Variants of an antibody Fv against an Activator of Hsp90 ATPase homologue domain

The target was the Activator of Hsp90 ATPase homologue 1/2-like C-terminal domain-containing protein.

Target sequence: MVNYVINAPPGIQEFIITRIFNESRGIVFKTVTDPLLVPQWWGPSRLTTKVHKMVVTPGGSWRFLQWDEGGKEYGFHGVYHDVVIPDRLVYTMEFEGLPGHASLVIDKFTEQDRKTTMTSKTIFQSIEDRDQMLQWGMEEGTSETTKRLNELLAKNEFKNKLKKEGLLE

Starting Fv sequence: VH: QVQLVQSGAEVKKPGASVKVSCKASGYTIKSYAINWVRQATGQGLEWMGWIITRIDKAGYAQKFQGRVTMTRNTSISTAYMELSSLRSEDTAVYYCARFYRGLIGLGFGYWGQGTTVTVSS VL: QSVLTQPPSVSAAPGQKVTISCSGSSSNIGRIFVSWYQQLPGTAPKLLIYDADSRPSGIPDRFSGSKSGTSATLGITGLQTGDEADYYCGTLDISGIPKTVFGGGTKLTVL

Structure prediction before any mutation:
């Protein structure tokens, strides 16, 4: 069953990823903004991910580091510009291996029938920047990240952690 | 396993066209661009262009602009390269290729077996 | 007329090591990752090195890559007769609309 849709219209420097999770938006929002959880879902499973910093407030910076099996390091960073719990995030994202090509990401969270729809719009500096992302296997990354996040949301250990933090009964 | 399997060898006369196919398996063809590279006998590799299979958008090397068309049919996981107004110097092996791992892993990790196109009168 | 310059040939005896250079410019190797390919006679190219110094699964560690400035180097140790092949470097050139470029190739002979 496909839990996500990618919309990437020709001639526009944007793409939109829509994901559906079998969980409340408060839990989904907390999960994607918790620095202790990011390493468990962010990126392909072949990479080890560490949160260097993640200050989820307007003006707060974030930086994630990843390593492949050979120890090669990859970095991503940005700044949060809007944080409306549990409705919306707006932040920048830059791959450190290709500096000068930062994008703007807008995540929106809506809930219906005990499911959360997370819509992520990415706005690039140019059509060429957007097209390069499509050339580089973006959908396999989206599929793997969505799968890992769904698996995390389904775990009993994760639900027990949230009960301790007062987010679940 | 990712595989790219190309159509068979072709013999053409000058002025004709050739269309080479590249069938992908082991991944979703929409996830990666397909690149086309050719190699004349005893010569190096020459990049011809790419097609972004998700949105059916191609980009061509300037040398081939106006003579090459790259397309795909995602329902049968196949990309195509068509070269028109063939000349003897177009005699080469034509390859399709895909990036190894996308954003982290730039390099053509998967190649078709090659399609020999011979242009002779 | 190749954007990337490689020596046309190199040779060494079995068990020895060899390096193959690839010289580019600030619009390619100076800013963009580099890849290396092995092409055995009558076969398609095979990726040896991506992102300047990383090996795909199945490539032995006697193949290595490095990059400094506008140049890249492929290193091969413990040479075997089966390493006799053509070797190409490749990268992206951004001096105009981005395009893939290859070196002219280096024929390795194992004596």

All structures and effects on binding were computed rather than measured. Residues were numbered sequentially along each chain, with H: and L: marking the binder's heavy and light chains and target residues left unprefixed.

The first mutant, H:A33S, was predicted to improve binding over the starting Fv. In CDR-H1, the alanine lay against Q135 and shared a backbone hydrogen bond with it. Serine kept both interactions and added a hydrogen bond to Q135, so its small hydroxyl probably accounted for the gain. This mutant became the working design.

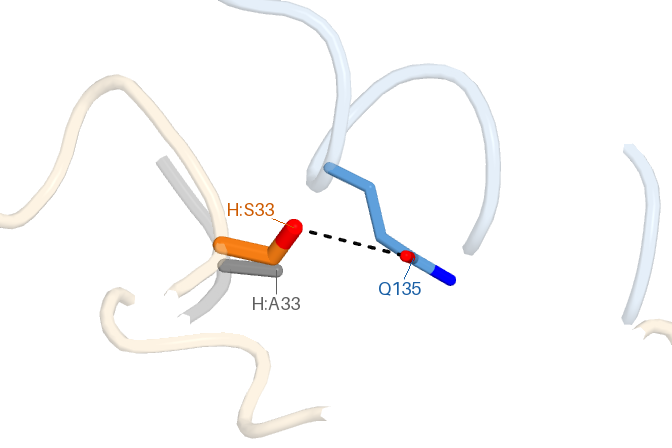
H:A33S is shown beside Q135, with the old side chain in gray, the new one in orange and the target in blue. The close-ups each come from a single predicted structure, whose polar contacts are dashed; only those that persist from model to model count as bonds in the text.

In silico, H:R101Q + H:I104L left affinity about where it was. In CDR-H3, glutamine replaced a positive charge close to R46 with a hydrogen bond to it. Leucine kept the contacts with Y74 and F95, reached F76 and formed a backbone hydrogen bond to Y74, but H:L103 lost F76. The apparent gains brought no net benefit, and neither edit was kept.

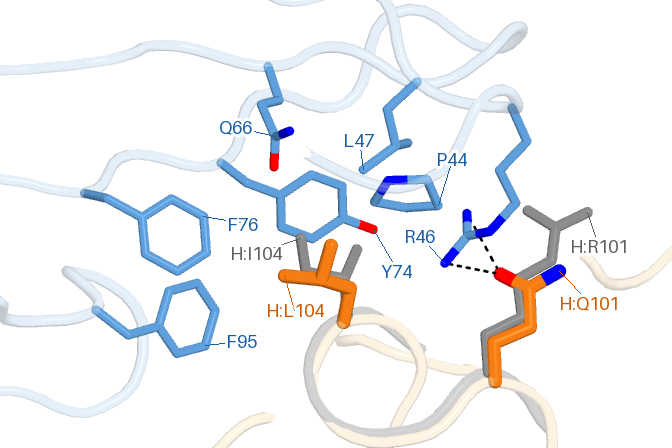
H:R101Q + H:I104L is shown with target residues including R46, Y74, F76 and F95.

The computed binding outlook for H:S31N + H:I104V + H:G105Y was strongly negative. Asparagine retained the backbone bond with G137 but exchanged serine's hydrogen bond and contact with E140 for contact with E139. Valine still met Y74 and F95, while tyrosine reached R46 and Y74 where glycine had no steady partner. Losing E140 or the glycine's flexibility may have mattered, but no edit was isolated. The mutant was set aside.

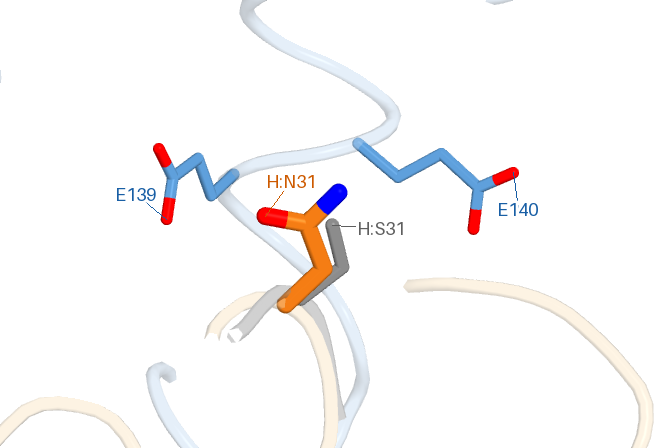
H:S31N is shown beside E139 and E140.

In the model, H:Y32S + L:F33M rendered the binder far less sticky toward the target. The CDR-H1 tyrosine had rested against W136, G137 and E140 and hydrogen-bonded to E140. Serine only grazed Q135 and G137, and neighboring H:S31 lost its backbone bond with G137. In CDR-L1, methionine gave up phenylalanine's contact with G97. Removal of the tyrosine ring seemed the likelier cause, though the edits were not separated, and both were dropped.

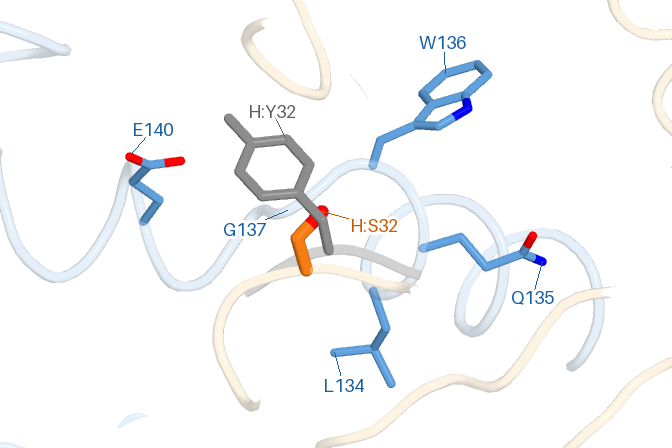
H:Y32S is shown with Q135, W136, G137 and E140.

The predicted affinity of H:S33R + H:I55P + L:Y50F trailed that of the working design by a wide margin. The edits replaced the serine bonded to Q135, a CDR-H2 isoleucine lying against A8, P10 and L134, and a framework tyrosine at the fringe of D68 and Y74. The mutant could not be placed reliably on the target, so no new contacts were available to explain the loss. It was not retained.

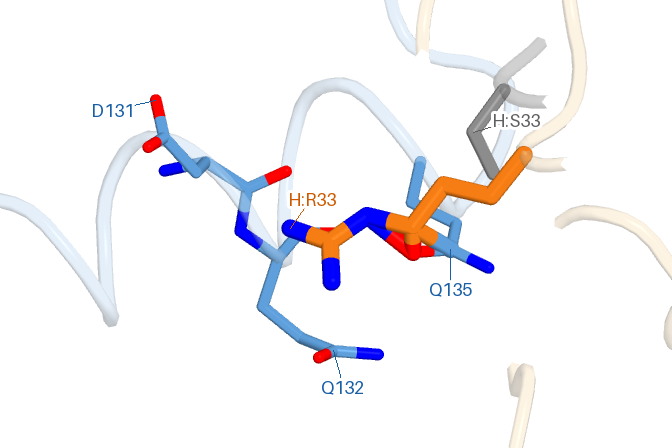
H:S33R is shown with D131, Q132 and Q135.

On taking H:I52V, the binder was expected to suffer a large loss of binding. This CDR-H2 isoleucine fitted against D131, L134 and Q135 on a target helix, whereas valine no longer reached D131. Such a cost for one methylene group suggested a closely fitted site. Isoleucine stayed.

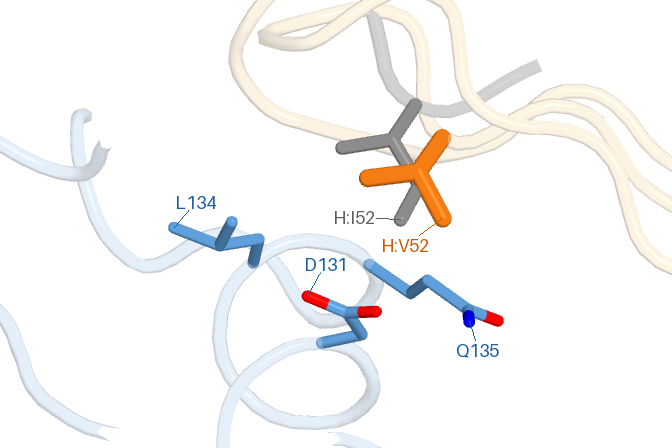
H:I52V is shown against D131, L134 and Q135.

In silico, H:S33A + H:G102F raised affinity. The CDR-H3 glycine had only brushed W136, whereas phenylalanine spread across M133, W136, G137, M138 and G141. Alanine gave up the extra hydrogen bond to Q135, and H:L103 lost its backbone bond with W136. Since alanine had earlier fared worse than serine, the gain most plausibly came from the ring covering a largely nonpolar patch. Both edits entered the working design.

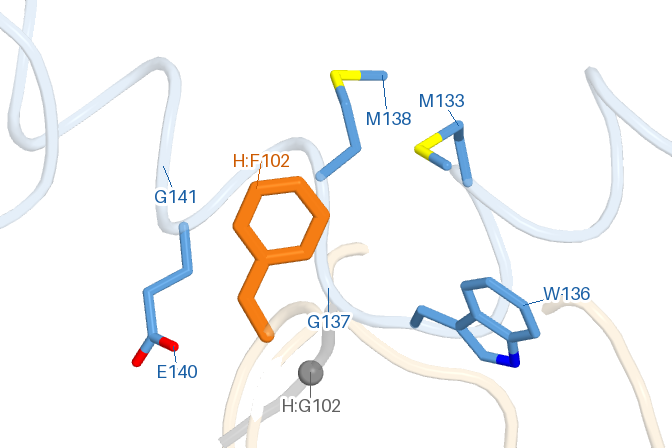
H:G102F is shown among M133, W136, G137, M138 and G141.

For H:K30T + L:I32D + L:F33N, the modelled binding outlook was positive. In CDR-H1, threonine hydrogen-bonded to E139, which lysine had scarcely reached. The polar CDR-L1 replacements lost a marginal contact with L98 and the contact with G97, while L:P98 came against Q132. The new hydrogen bond was a plausible contributor, although it was not tested alone. All three edits were carried forward.

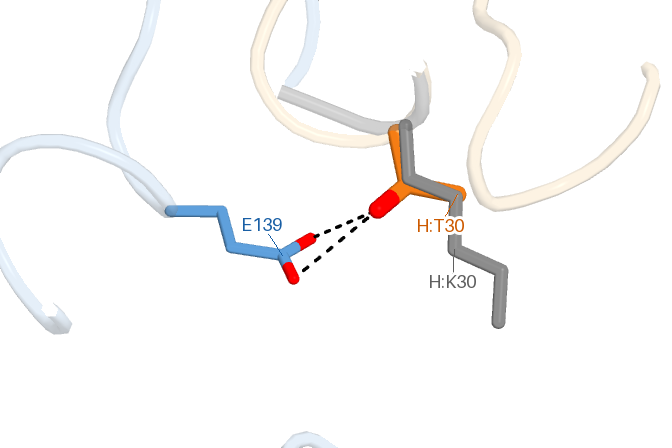
H:K30T is shown beside E139.

The affinity computed for H:I52L + H:R101N fell far below that of the working design. Leucine touched the same helix residues as isoleucine. Asparagine removed the like-charge pairing with R46 but also a salt bridge that arginine made with E69 in this background. H:L103 also lost W136, and H:I104 lost L47. Altered branching at H:52 or the missing salt bridge could have been responsible, and neither edit was kept.

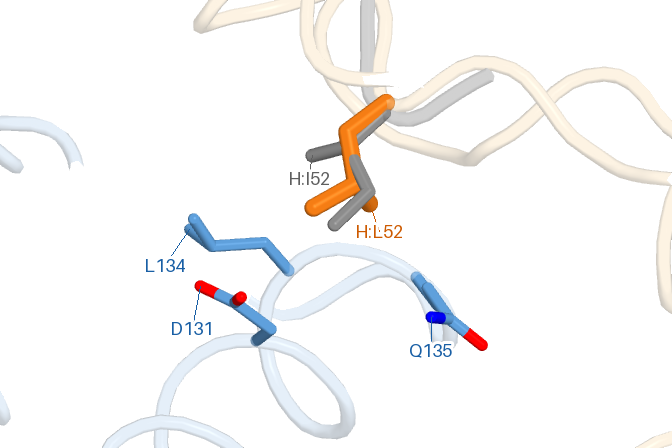
H:I52L is shown against D131, L134 and Q135.

With H:F99V + L:I97K, the predicted result was a loss of binding. Valine in CDR-H3 still touched W136, and the CDR-L3 position had no steady target contact before or after. Other contacts shifted, with H:F102 leaving W136 and H:R54 leaving I6. A small aliphatic side chain may have covered the tryptophan less well than a ring, though an effect of the lysine could not be excluded. The working design was unchanged.

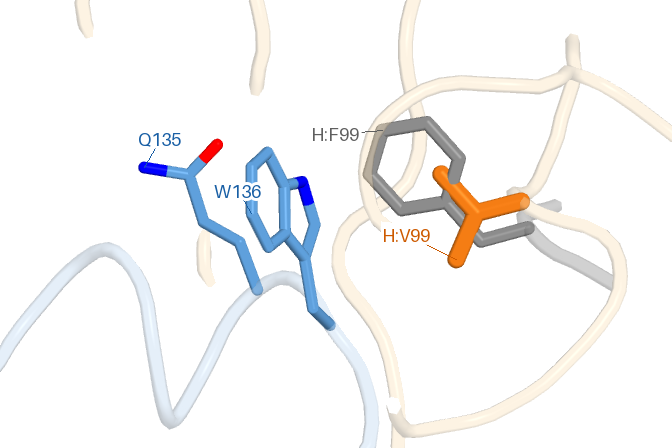
H:F99V is shown with Q135 and W136.

In silico, H:T28N + H:L106F did not appreciably alter affinity. H:28, in CDR-H1, remained at the fringe of E139, and phenylalanine in CDR-H3 only skimmed W136, against which leucine had rested. H:F102 and H:L103 also left W136 but gained a backbone hydrogen bond to R46 and contact with Y74, respectively, perhaps in compensation. The edits were not adopted.

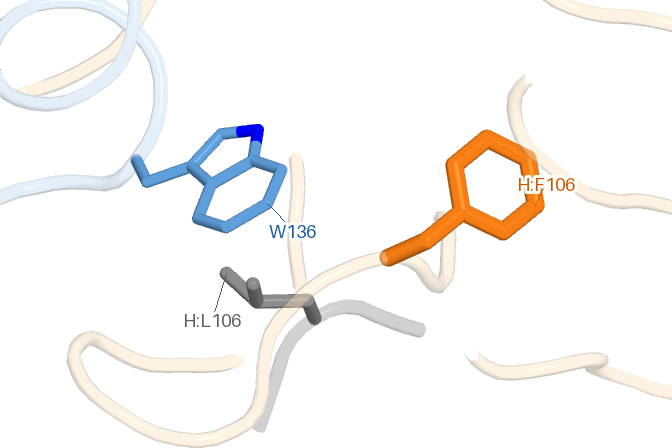
H:L106F is shown beside W136.

The predicted binding outlook for H:F99Y + L:N33F was roughly neutral. Tyrosine preserved the contact with W136, consistent with either aromatic ring serving there. The restored CDR-L1 phenylalanine reached L98 without evident benefit to the pair. The working design kept H:F99 and L:N33.

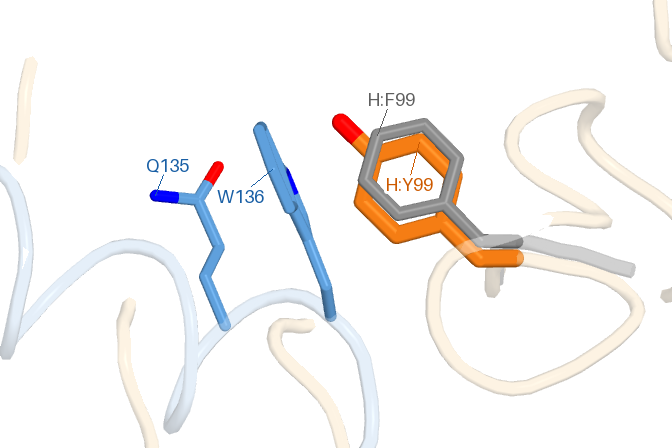
H:F99Y is shown with Q135 and W136.

Modelled in the updated working design, H:I52V again made the binder far less sticky. Valine lost D131 as before, and a new contact between H:I55 and P10 did not make up for it. The preference for isoleucine thus held in both backgrounds, and the edit was dropped.

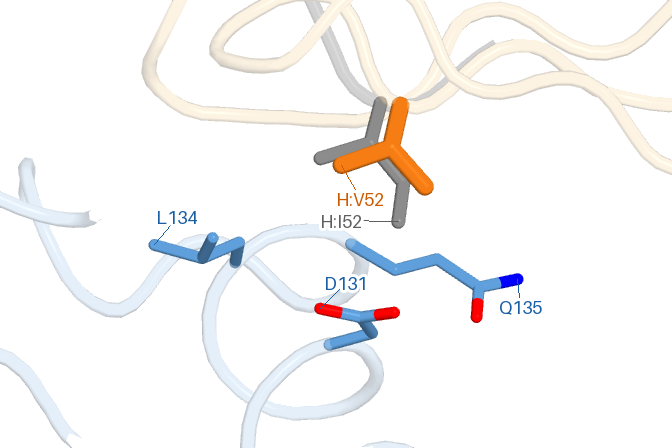
H:I52V is shown with D131, L134 and Q135.

The expected affinity of L:D51N + L:I94Y about equalled that of the working design. Asparagine in CDR-L2 kept the backbone hydrogen bond to K72, which apparently did not require a negative charge. In CDR-L3, isoleucine had lightly touched L98, Q132 and W136, and tyrosine merely grazed W136. Neither edit was carried forward.

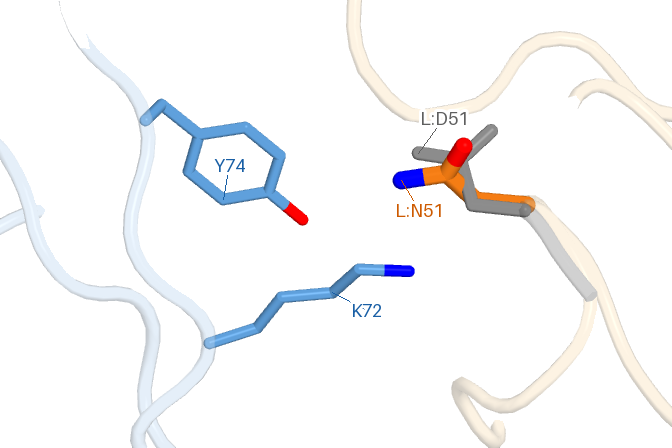
L:D51N is shown beside K72 and Y74.

Introducing H:I52F + H:F99L was predicted to cause a large loss of binding. Phenylalanine met D131 and Q135 but not L134, while H:W50 lost Q135 and H:I55 lost L134, as though the ring had pushed CDR-H2 away from the helix. Leucine still touched W136, but L:L92 no longer did. Either edit could have contributed, and both were discarded.

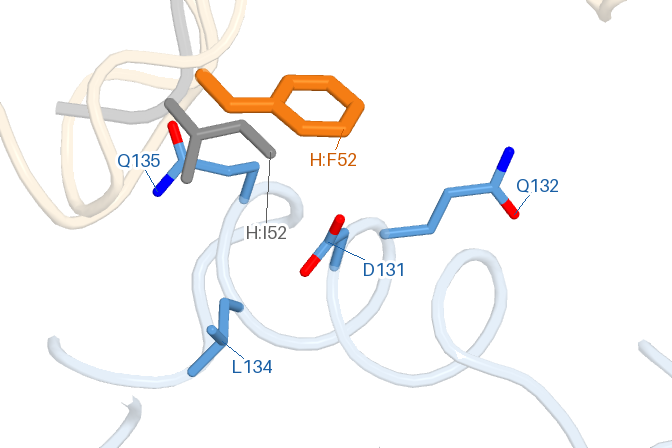
H:I52F is shown with D131, Q132, L134 and Q135.

In silico, L:D32F + L:I94L increased affinity. In CDR-L1, aspartate had made no steady contact, whereas phenylalanine settled against the target's L98. Leucine in CDR-L3 only brushed Q132. Elsewhere H:I55 gained P10, while H:L103 lost W136 and H:I104 lost L47. The nonpolar pairing with L98 offered the simplest explanation, although the edits were not tested separately. Both were kept.

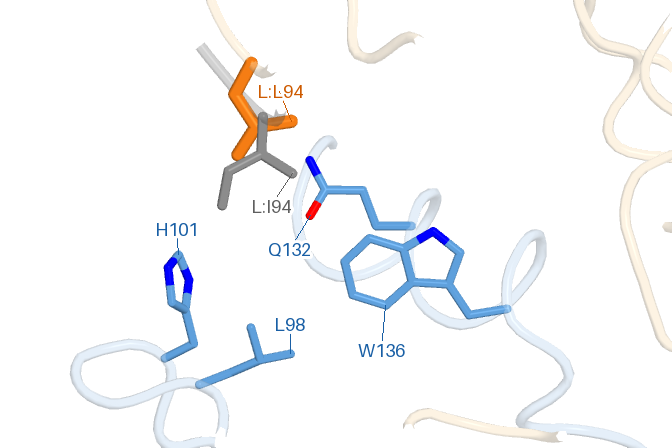
L:I94L is shown with L98, H101, Q132 and W136.

This last mutant was the best of the series and was predicted to bind far better than the starting Fv, from which it differed by H:K30T + H:G102F + L:I32F + L:F33N + L:I94L. Its interface was modelled with confidence.

Final Fv sequence: VH: QVQLVQSGAEVKKPGASVKVSCKASGYTITSYAINWVRQATGQGLEWMGWIITRIDKAGYAQKFQGRVTMTRNTSISTAYMELSSLRSEDTAVYYCARFYRFLIGLGFGYWGQGTTVTVSS VL: QSVLTQPPSVSAAPGQKVTISCSGSSSNIGRFNVSWYQQLPGTAPKLLIYDADSRPSGIPDRFSGSKSGTSATLGITGLQTGDEADYYCGTLDLSGIPKTVFGGGTKLTVL

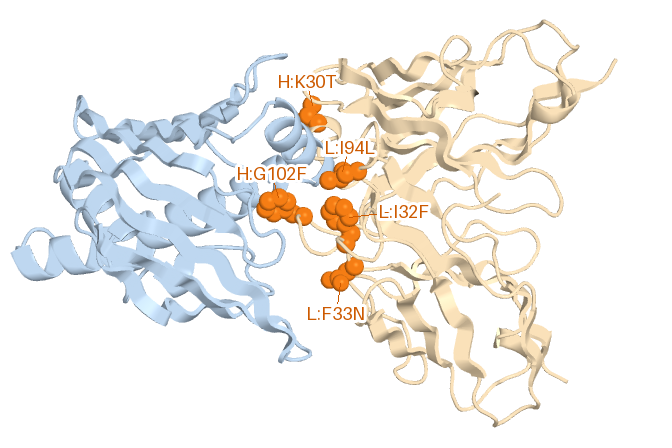
The whole final complex is shown with the target in pale blue, the binder in pale orange and the side chains that differ from the start as orange spheres.

Overall, the predictions favored a binder whose heavy chain closely followed the target from D131 to E140. They favored isoleucine at H:52 against D131, L134 and Q135, tyrosine at H:32 over W136, G137 and E140, and a small residue at H:33, where serine outperformed alanine when compared directly. Evidence from combined edits supported an aromatic ring at H:99 beside W136, phenylalanine at H:102 over M133, G137 and M138, threonine at H:30 bonded to E139, and phenylalanine at L:32 against the target's L98. Salt bridges from H:R54 to E139, H:K57 to D131 and L:D53 to K72 were also present but were never varied.

The predictions most clearly disfavored shortening H:I52. Mutants that placed leucine or phenylalanine there, removed the ring at H:32 or H:99, or included H:S33R, H:I55P, H:S31N or H:G105Y also fared worse, always alongside other edits. Added contacts near R46 and Y74 came with no predicted advantage, so the series favored preserving the close fit around Q135 and W136 and extending nonpolar contact beside it.